# Mutations in a minibinder against Endonuclease VII

The target was Endonuclease VII from an unclassified Bendigovirus.

Target sequence: MGGTWVHRLTDVDTDTKTAICAQCGPVDVKVARNKSPRCMEAVRAEYLVRERPPGHRWPKQEYTPDVWRKQAYGMEAGEFDMMRKRQRNRCAICKRRRKLFVDHDHKTGKVRGLLCHHCNTGIGMLEDSPIYMRRAITYVKKHRCQGDES

Starting binder: SSSSDESEDDEGWSPEDKILKKMEKIHFKMFALKMNMKNYAKKNGGVKALFSPEVLEIIYFDIKDILMDIEKLLQ

The predicted pose of the binder on its target:
Amino acid sequence: MGGTWVHRLTDVDTDTKTAICAQCGPVDVKVARNKSPRCMEAVRAEYLVRERPPGHRWPKQEYTPDVWRKQAYGMEAGEFDMMRKRQRNRCAICKRRRKLFVDHDHKTGKVRGLLCHHCNTGIGMLEDSPIYMRRAITYVKKHRCQGDES
Amino acid sequence: SSSSDESEDDEGWSPEDKILKKMEKIHFKMFALKMNMKNYAKKNGGVKALFSPEVLEIIYFDIKDILMDIEKLLQ
């Protein structure tokens, strides 16, 4: 009861690589040396459900998060983990334990520290501008607490 | 690390943070695929080497692995 029976071929033309499949109608066929032609729709369906065979991988090459960080930010192996430990698994701005992302100065390329998603996005929304951030502090203080009006 | 890396590191994480971790994993797999293709082509005479049946099958399964991780996010 294999897929080959369901995908029986007639009118096989090996020069054009076409046939009539009992299941699919007119189809392309896979032609290989010393093998019967196969319905290309059956071949596609097999790949959709097929698990990766042993050995179908790139030559041994470790692409670890450290490799990524070196390519993206110039960080050496282990540097992210050292920074995370120095920050005690906390965001450098809000100090909460969160998933941390590398923050870098996009003009110089230098890594500044590790931030949570919210703080990293927030400083970017203020254009990395200390002037805007100072104005935002002033604005929030002025409107949050009426007793602090100086 | 043994069977689980996220037990204490995930403590206090929001559902958003957990999703971001999964998205970062997917992004990393896409990066690794790009680098593997680039390095293979460089070592094997250019981009044409990527179109051999053997290499196309490796690429196919790498892409399929990435799609499976994305499908887990939809669940």

Nothing was assayed, and all structures and effects on binding are model predictions.

## 1. D62W

The starting design was the first parent. In its fourth helix, Asp62 formed a salt bridge with target Arg52 and a hydrogen bond to target Trp58. For the D62W variant, predicted affinity fell far below the parent's. No reliable complex emerged. Tryptophan cannot pair with arginine's charge as a carboxylate does, and its bulk may also have crowded the site.

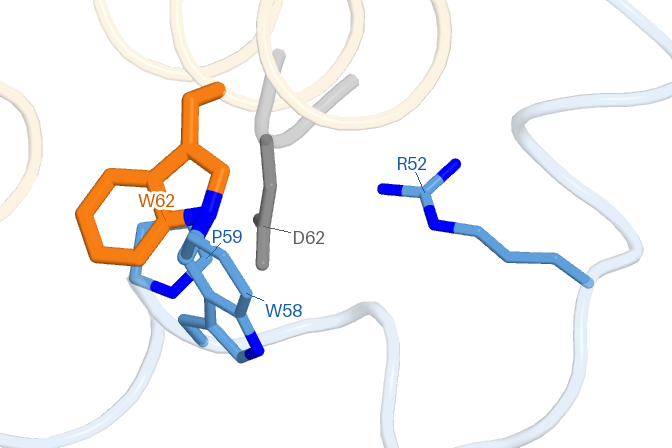
D62W beside Arg52 and Trp58, with the old side chain in gray, the new one in orange and target residues in blue. Dashes in these pictures mark polar contacts in a single prediction; the discussion ignores those that don't recur across predictions.

## 2. E57R

Binder Glu57, also in the fourth helix, contacted target Tyr47 and His56 through packing and hydrogen bonds, and formed a salt bridge with target Arg50. The E57R variant underperformed the parent in predicted binding. Its placement was uncertain, but a positive charge so near Arg50 was plausibly repelled.

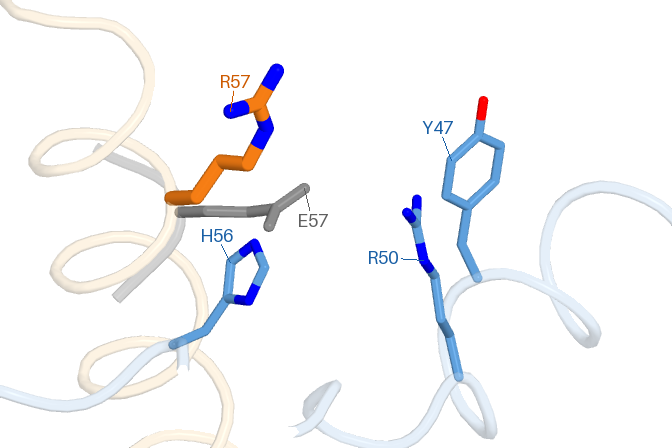
E57R with target Tyr47, Arg50 and His56.

## 3. V55E/I59M

Val55 and Ile59, one turn apart in the binder's fourth helix, both rested against target Trp58. When introduced together, V55E/I59M impaired predicted binding. The model did not settle on a complex. Replacing branched hydrocarbon side chains with a charged one and a flexible one may have loosened packing around the indole ring, although neither mutation was tested alone.

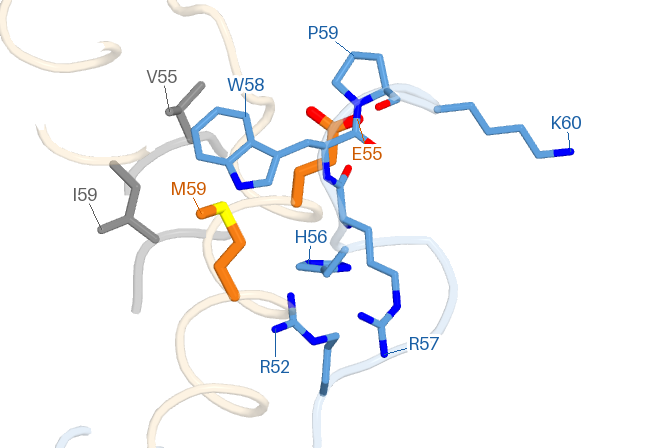
V55E/I59M, overlaid on the parent's pose, near target His56, Arg57 and Trp58.

## 4. E16A/K64R

Glu16, in the binder's second helix, hydrogen-bonded to target His118. Lys64, in the fourth, donated hydrogen bonds to the target backbone at Tyr47, Leu48 and Arg50. Per the model, E16A/K64R probably impaired recognition of the target. No dependable structure was obtained. Alanine lacks a hydrogen-bonding side chain, and arginine's flat guanidinium may fit clustered carbonyls less well than lysine's compact amine. Either could have been responsible.

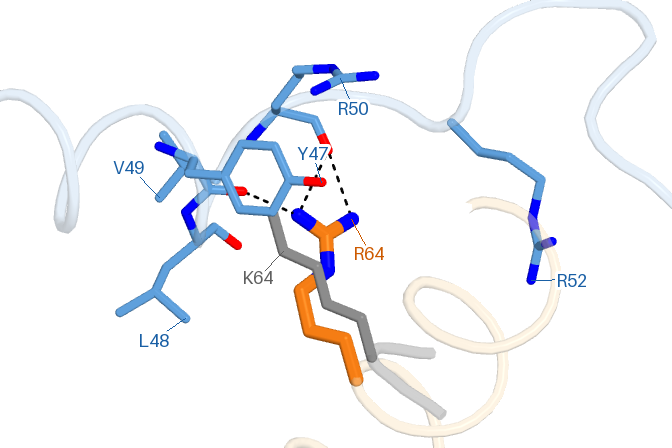
K64R with target Tyr47, Leu48 and Arg50.

## 5. F31L/F61I

Phe31, in the binder's second helix, lay against target Trp68 and Gln71. Phe61, in the fourth, covered the target loop from Arg50 to Pro53 and hydrogen-bonded to Arg52 through the backbone. With F31L/F61I, predicted affinity worsened sharply. The variant could not be placed with confidence. Both replacements were hydrophobic, suggesting that at least one site needed the broad face of an aromatic ring.

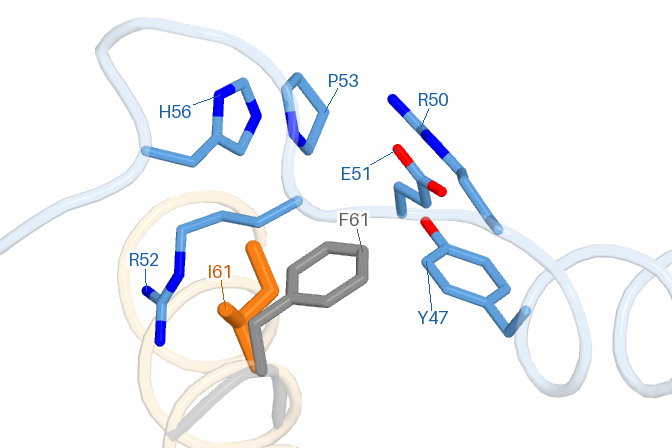
F61I, overlaid on the parent's pose, beside target Arg50, Glu51, Arg52 and Pro53.

## 6. D9E/E57A

Asp9, in the binder's first helix, had no stable target contact, while Glu57 engaged target Tyr47, Arg50 and His56. For the D9E/E57A variant, predicted affinity fell. The binding mode was unresolved. Alanine may have been too small to cover His56 and offered no polar interactions in compensation, but its effect was not isolated.

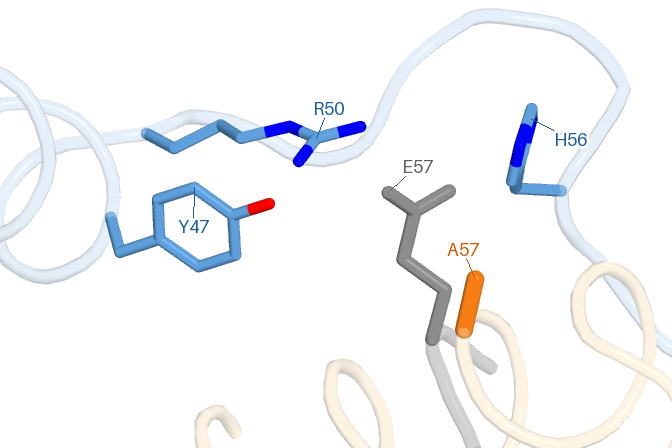
E57A with target Tyr47, Arg50 and His56.

## 7. D9M/E11D

Binder Asp9 made no lasting contact, and Glu11, in the following loop, only grazed target Arg97. The D9M/E11D variant bound less well than the parent in the prediction. It yielded no trustworthy complex, and the sparse original contacts did not explain the decline.

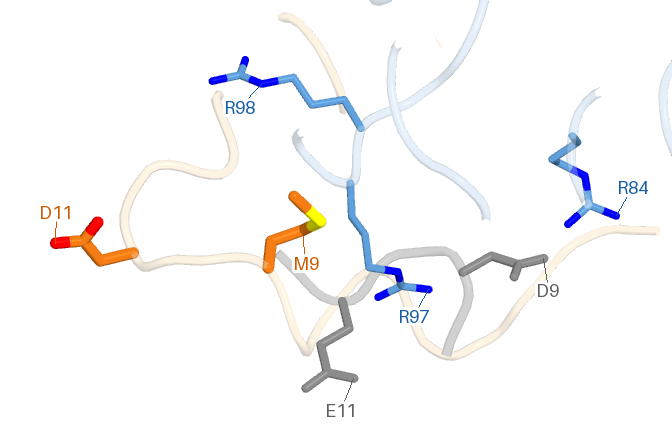
D9M/E11D, overlaid on the parent's pose, with target Arg84, Arg97 and Arg98.

## 8. K21D

Lys21, in the binder's second helix, lay against target Lys99, putting like charges side by side. When introduced into this binder, K21D greatly improved predicted binding, and the variant became the parent.

Asp21 still touched Lys99 and now formed a salt bridge with it. Turning repulsion into attraction was the likely cause of the gain. Elsewhere, binder Phe31 reached target Val67, while binder Phe28 withdrew from target Tyr63 and Thr64, and binder Asn39 lost its hydrogen bond to Tyr63.

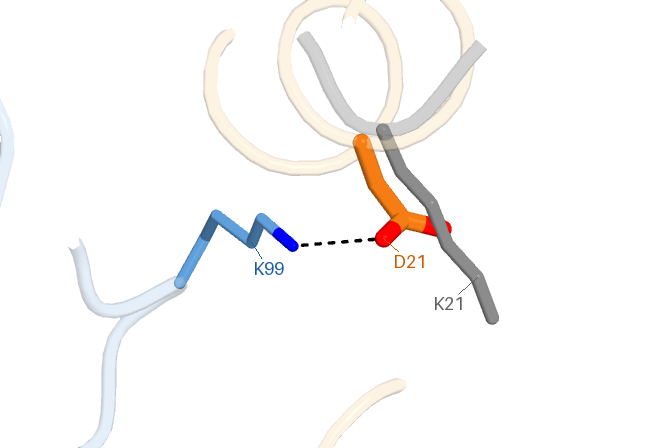
K21D with target Lys99.

## 9. F31Y/E57K

In the new parent, Phe31 nestled among target Tyr63, Val67, Trp68 and Gln71, and Glu57 still engaged target Tyr47, Arg50 and His56. Per the model, F31Y/E57K probably impaired recognition of the target.

Tyr31 stayed on Trp68 and hydrogen-bonded to Gln71 but left Tyr63 and Val67, although binder Phe28 regained Tyr63 and Thr64. Lys57 retained only packing against His56. The result was consistent with step 2, where position 57 was also positive, but reduced packing at position 31 could have contributed.

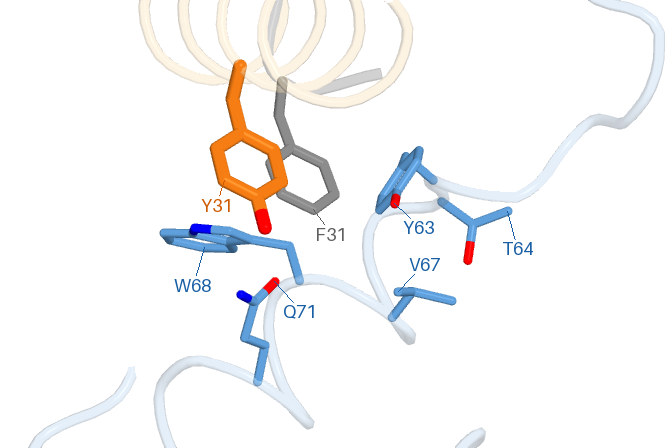
F31Y with target Tyr63, Val67, Trp68 and Gln71.

## 10. M35I

Met35, in the binder's second helix, leaned on target Tyr63. With M35I, predicted affinity worsened. Ile35 still touched Tyr63, but binder Phe31 lost target Val67 and Gln71, and binder Asn36 lost Tyr63. The stiffer, β-branched side chain may have disturbed how its neighbors seated against the target.

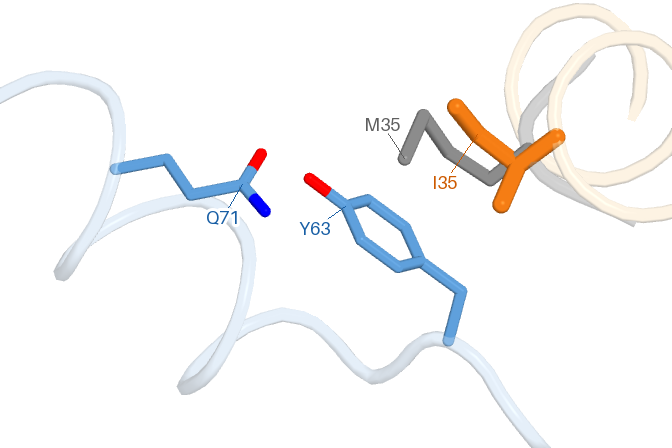
M35I with target Tyr63 and Gln71.

## 11. L20F

Leu20, in the binder's second helix, sat against target Phe101 and His117. For the L20F variant, predicted affinity stayed about level, and the mutation was not kept.

Phe20 touched the same residues, so the patch appeared to accept either hydrophobic side chain. Binder Glu8 and Glu11 gained polar contacts with target Arg97, while binder Asp17 lost a hydrogen bond to the backbone of target Lys99.

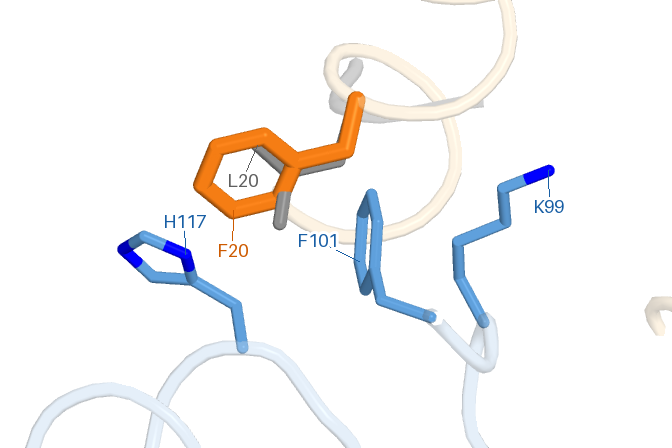
L20F with target Phe101 and His117.

## 12. D17W/H27R

Asp17, in the binder's second helix, lay against target Arg98 and Lys99, forming a salt bridge with the former and a hydrogen bond to the latter's backbone. His27, further along the helix, touched target Trp68. The D17W/H27R variant greatly underperformed the parent in predicted binding.

No credible complex was found. Replacing a small acid with a bulky ring beside a basic loop was a plausible cause, though the added charge of Arg27 may also have mattered.

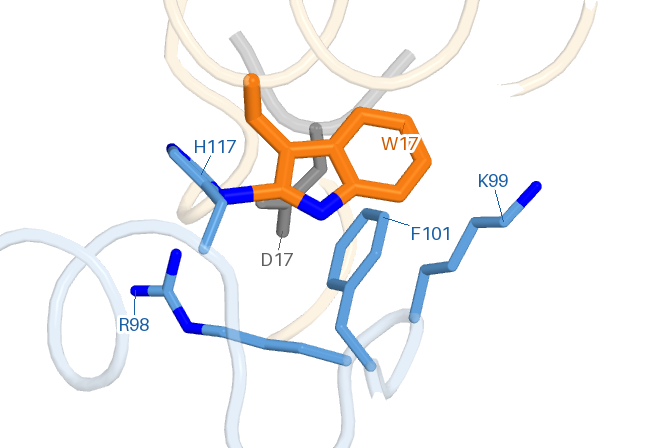
D17W with target Arg98, Lys99, Phe101 and His117.

## 13. D9E/F61W

In this parent, Asp9 hydrogen-bonded to target Asn89, and Phe61 covered the target loop from Arg50 to Pro53. When introduced together, D9E/F61W improved predicted binding, and both mutations were carried forward.

The longer Glu9 formed a salt bridge with target Arg84. Trp61 kept the loop contacts, including the backbone hydrogen bond to Arg52, and extended to target His56. Binder Glu8 and Glu11 engaged target Arg97, and binder His27 hydrogen-bonded to target Trp68. Binder Asp17 lost its hydrogen bond to target Lys99, and binder Glu57 its salt bridge with Arg50. Both the new charge pair and the larger ring could have helped, and their shares were not separated.

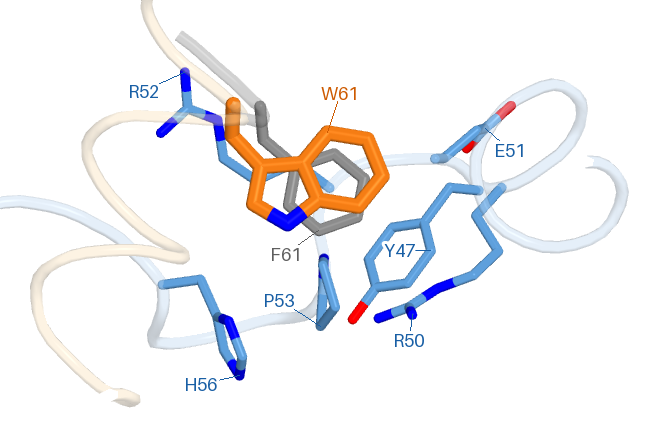
F61W with target Arg50, Glu51, Arg52, Pro53 and His56.

## 14. D62L/K64Q

Binder Asp62 still held target Arg52 and Trp58, and binder Lys64 bonded to the target backbone at Tyr47, Leu48 and Arg50. Per the model, D62L/K64Q probably impaired recognition of the target.

Leu62 merely rested on Trp58, and Gln64 on Tyr47. Binder Trp61 lost its contact with Arg50 and its hydrogen bond to Arg52, while binder Met68 gained contact with Leu48. As steps 1 and 4 also suggested, the polar interactions at these positions seemed hard to replace.

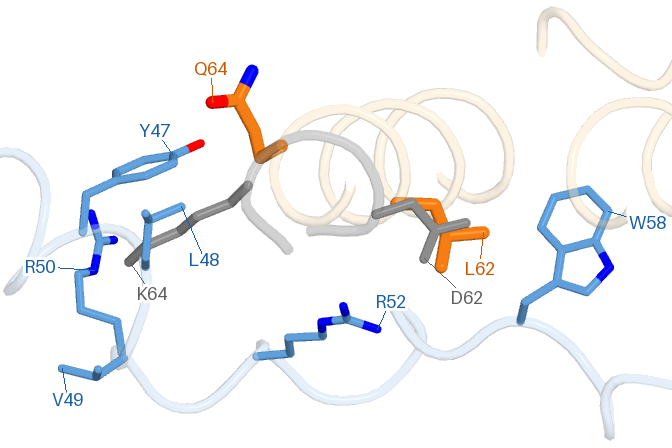
D62L/K64Q with target Tyr47, Leu48, Arg50, Arg52 and Trp58.

## 15. A32Y/E57V

Ala32, in the binder's second helix, only brushed target Tyr63. Binder Glu57 hydrogen-bonded to target Tyr47 and His56 and lay against the latter. With A32Y/E57V, predicted affinity improved, and the variant became the parent.

Tyr32 spread over target Tyr63 and Thr64, apparently filling space that alanine left empty. Val57 kept the His56 packing without the hydrogen bonds, and binder His27 lost its hydrogen bond to target Trp68. An acid at position 57 was therefore dispensable in this background, where its salt bridge had already gone. Whether valine helped or was merely tolerated alongside Tyr32 remained unknown.

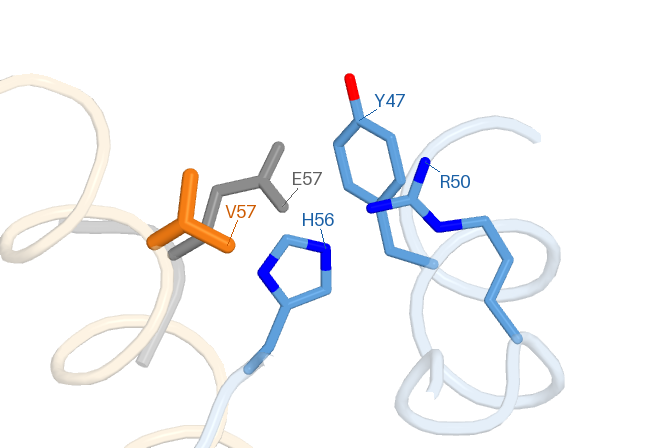
E57V with target Tyr47, Arg50 and His56.

## 16. E11Q/W61N

Binder Glu11 now held target Arg97 through packing, a salt bridge and a backbone hydrogen bond. Binder Trp61 spanned target Arg50 to Pro53 and His56. For the E11Q/W61N variant, predicted affinity fell steeply.

Gln11 scarcely reached Arg97, and Asn61 retained only Arg52. Binder Glu9 also parted from target Arg84, and binder Lys64 lost its hydrogen bond to target Tyr47. Removing a charge pair and a large ring together probably loosened separate parts of the interface.

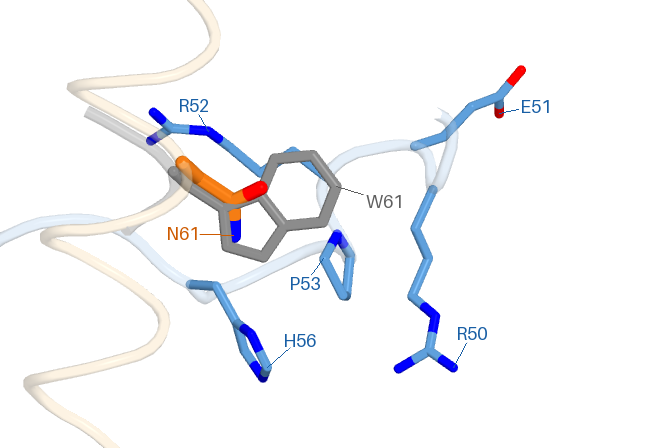
W61N with target Arg50, Glu51, Arg52, Pro53 and His56.

## Final design and target preferences

The best design was that of step 15, carrying D9E/K21D/A32Y/E57V/F61W. Its complex was modelled with confidence, and its predicted binding was far better than that of the starting design.

Final binder: SSSSDESEEDEGWSPEDKILDKMEKIHFKMFYLKMNMKNYAKKNGGVKALFSPEVLVIIYWDIKDILMDIEKLLQ

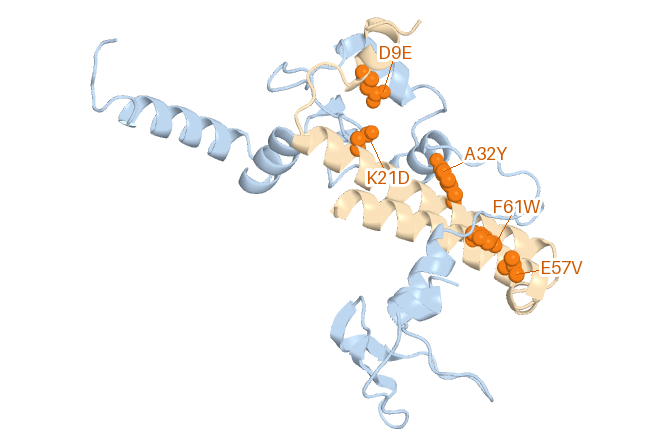
The final complex, with the target in pale blue, the binder in pale orange and side chains that differ from the start as orange spheres.

The predictions favored acidic side chains opposite the target's basic residues. The clearest case was binder Asp21, which joined Glu24 at target Lys99. Binder Glu9, Glu11 and Asp17 paired with target Arg84, Arg97 and Arg98, respectively, and binder Asp62 and Asp65 with target Arg52. Lys64 was the binder's notable positive charge, facing target backbone carbonyls.

They also favored broad packing: a large aromatic at binder position 61 over the target's Arg50 to Pro53 loop, binder Phe31 by target Val67 and Trp68, and binder Tyr32 and Met35 on target Tyr63. Hydrophobic binder residues 55, 58 and 59 surrounded target Trp58. Position 20 accepted leucine or phenylalanine, and position 57 glutamate or, alongside Tyr32, valine.

The predictions argued against positive charge at binder positions 21 and 57, tryptophan at 62 and isoleucine at 35. On the less direct evidence of paired mutations, they also disfavored small side chains at 61, loss of the acids at 11 and 17, and replacement of Phe31 or Lys64.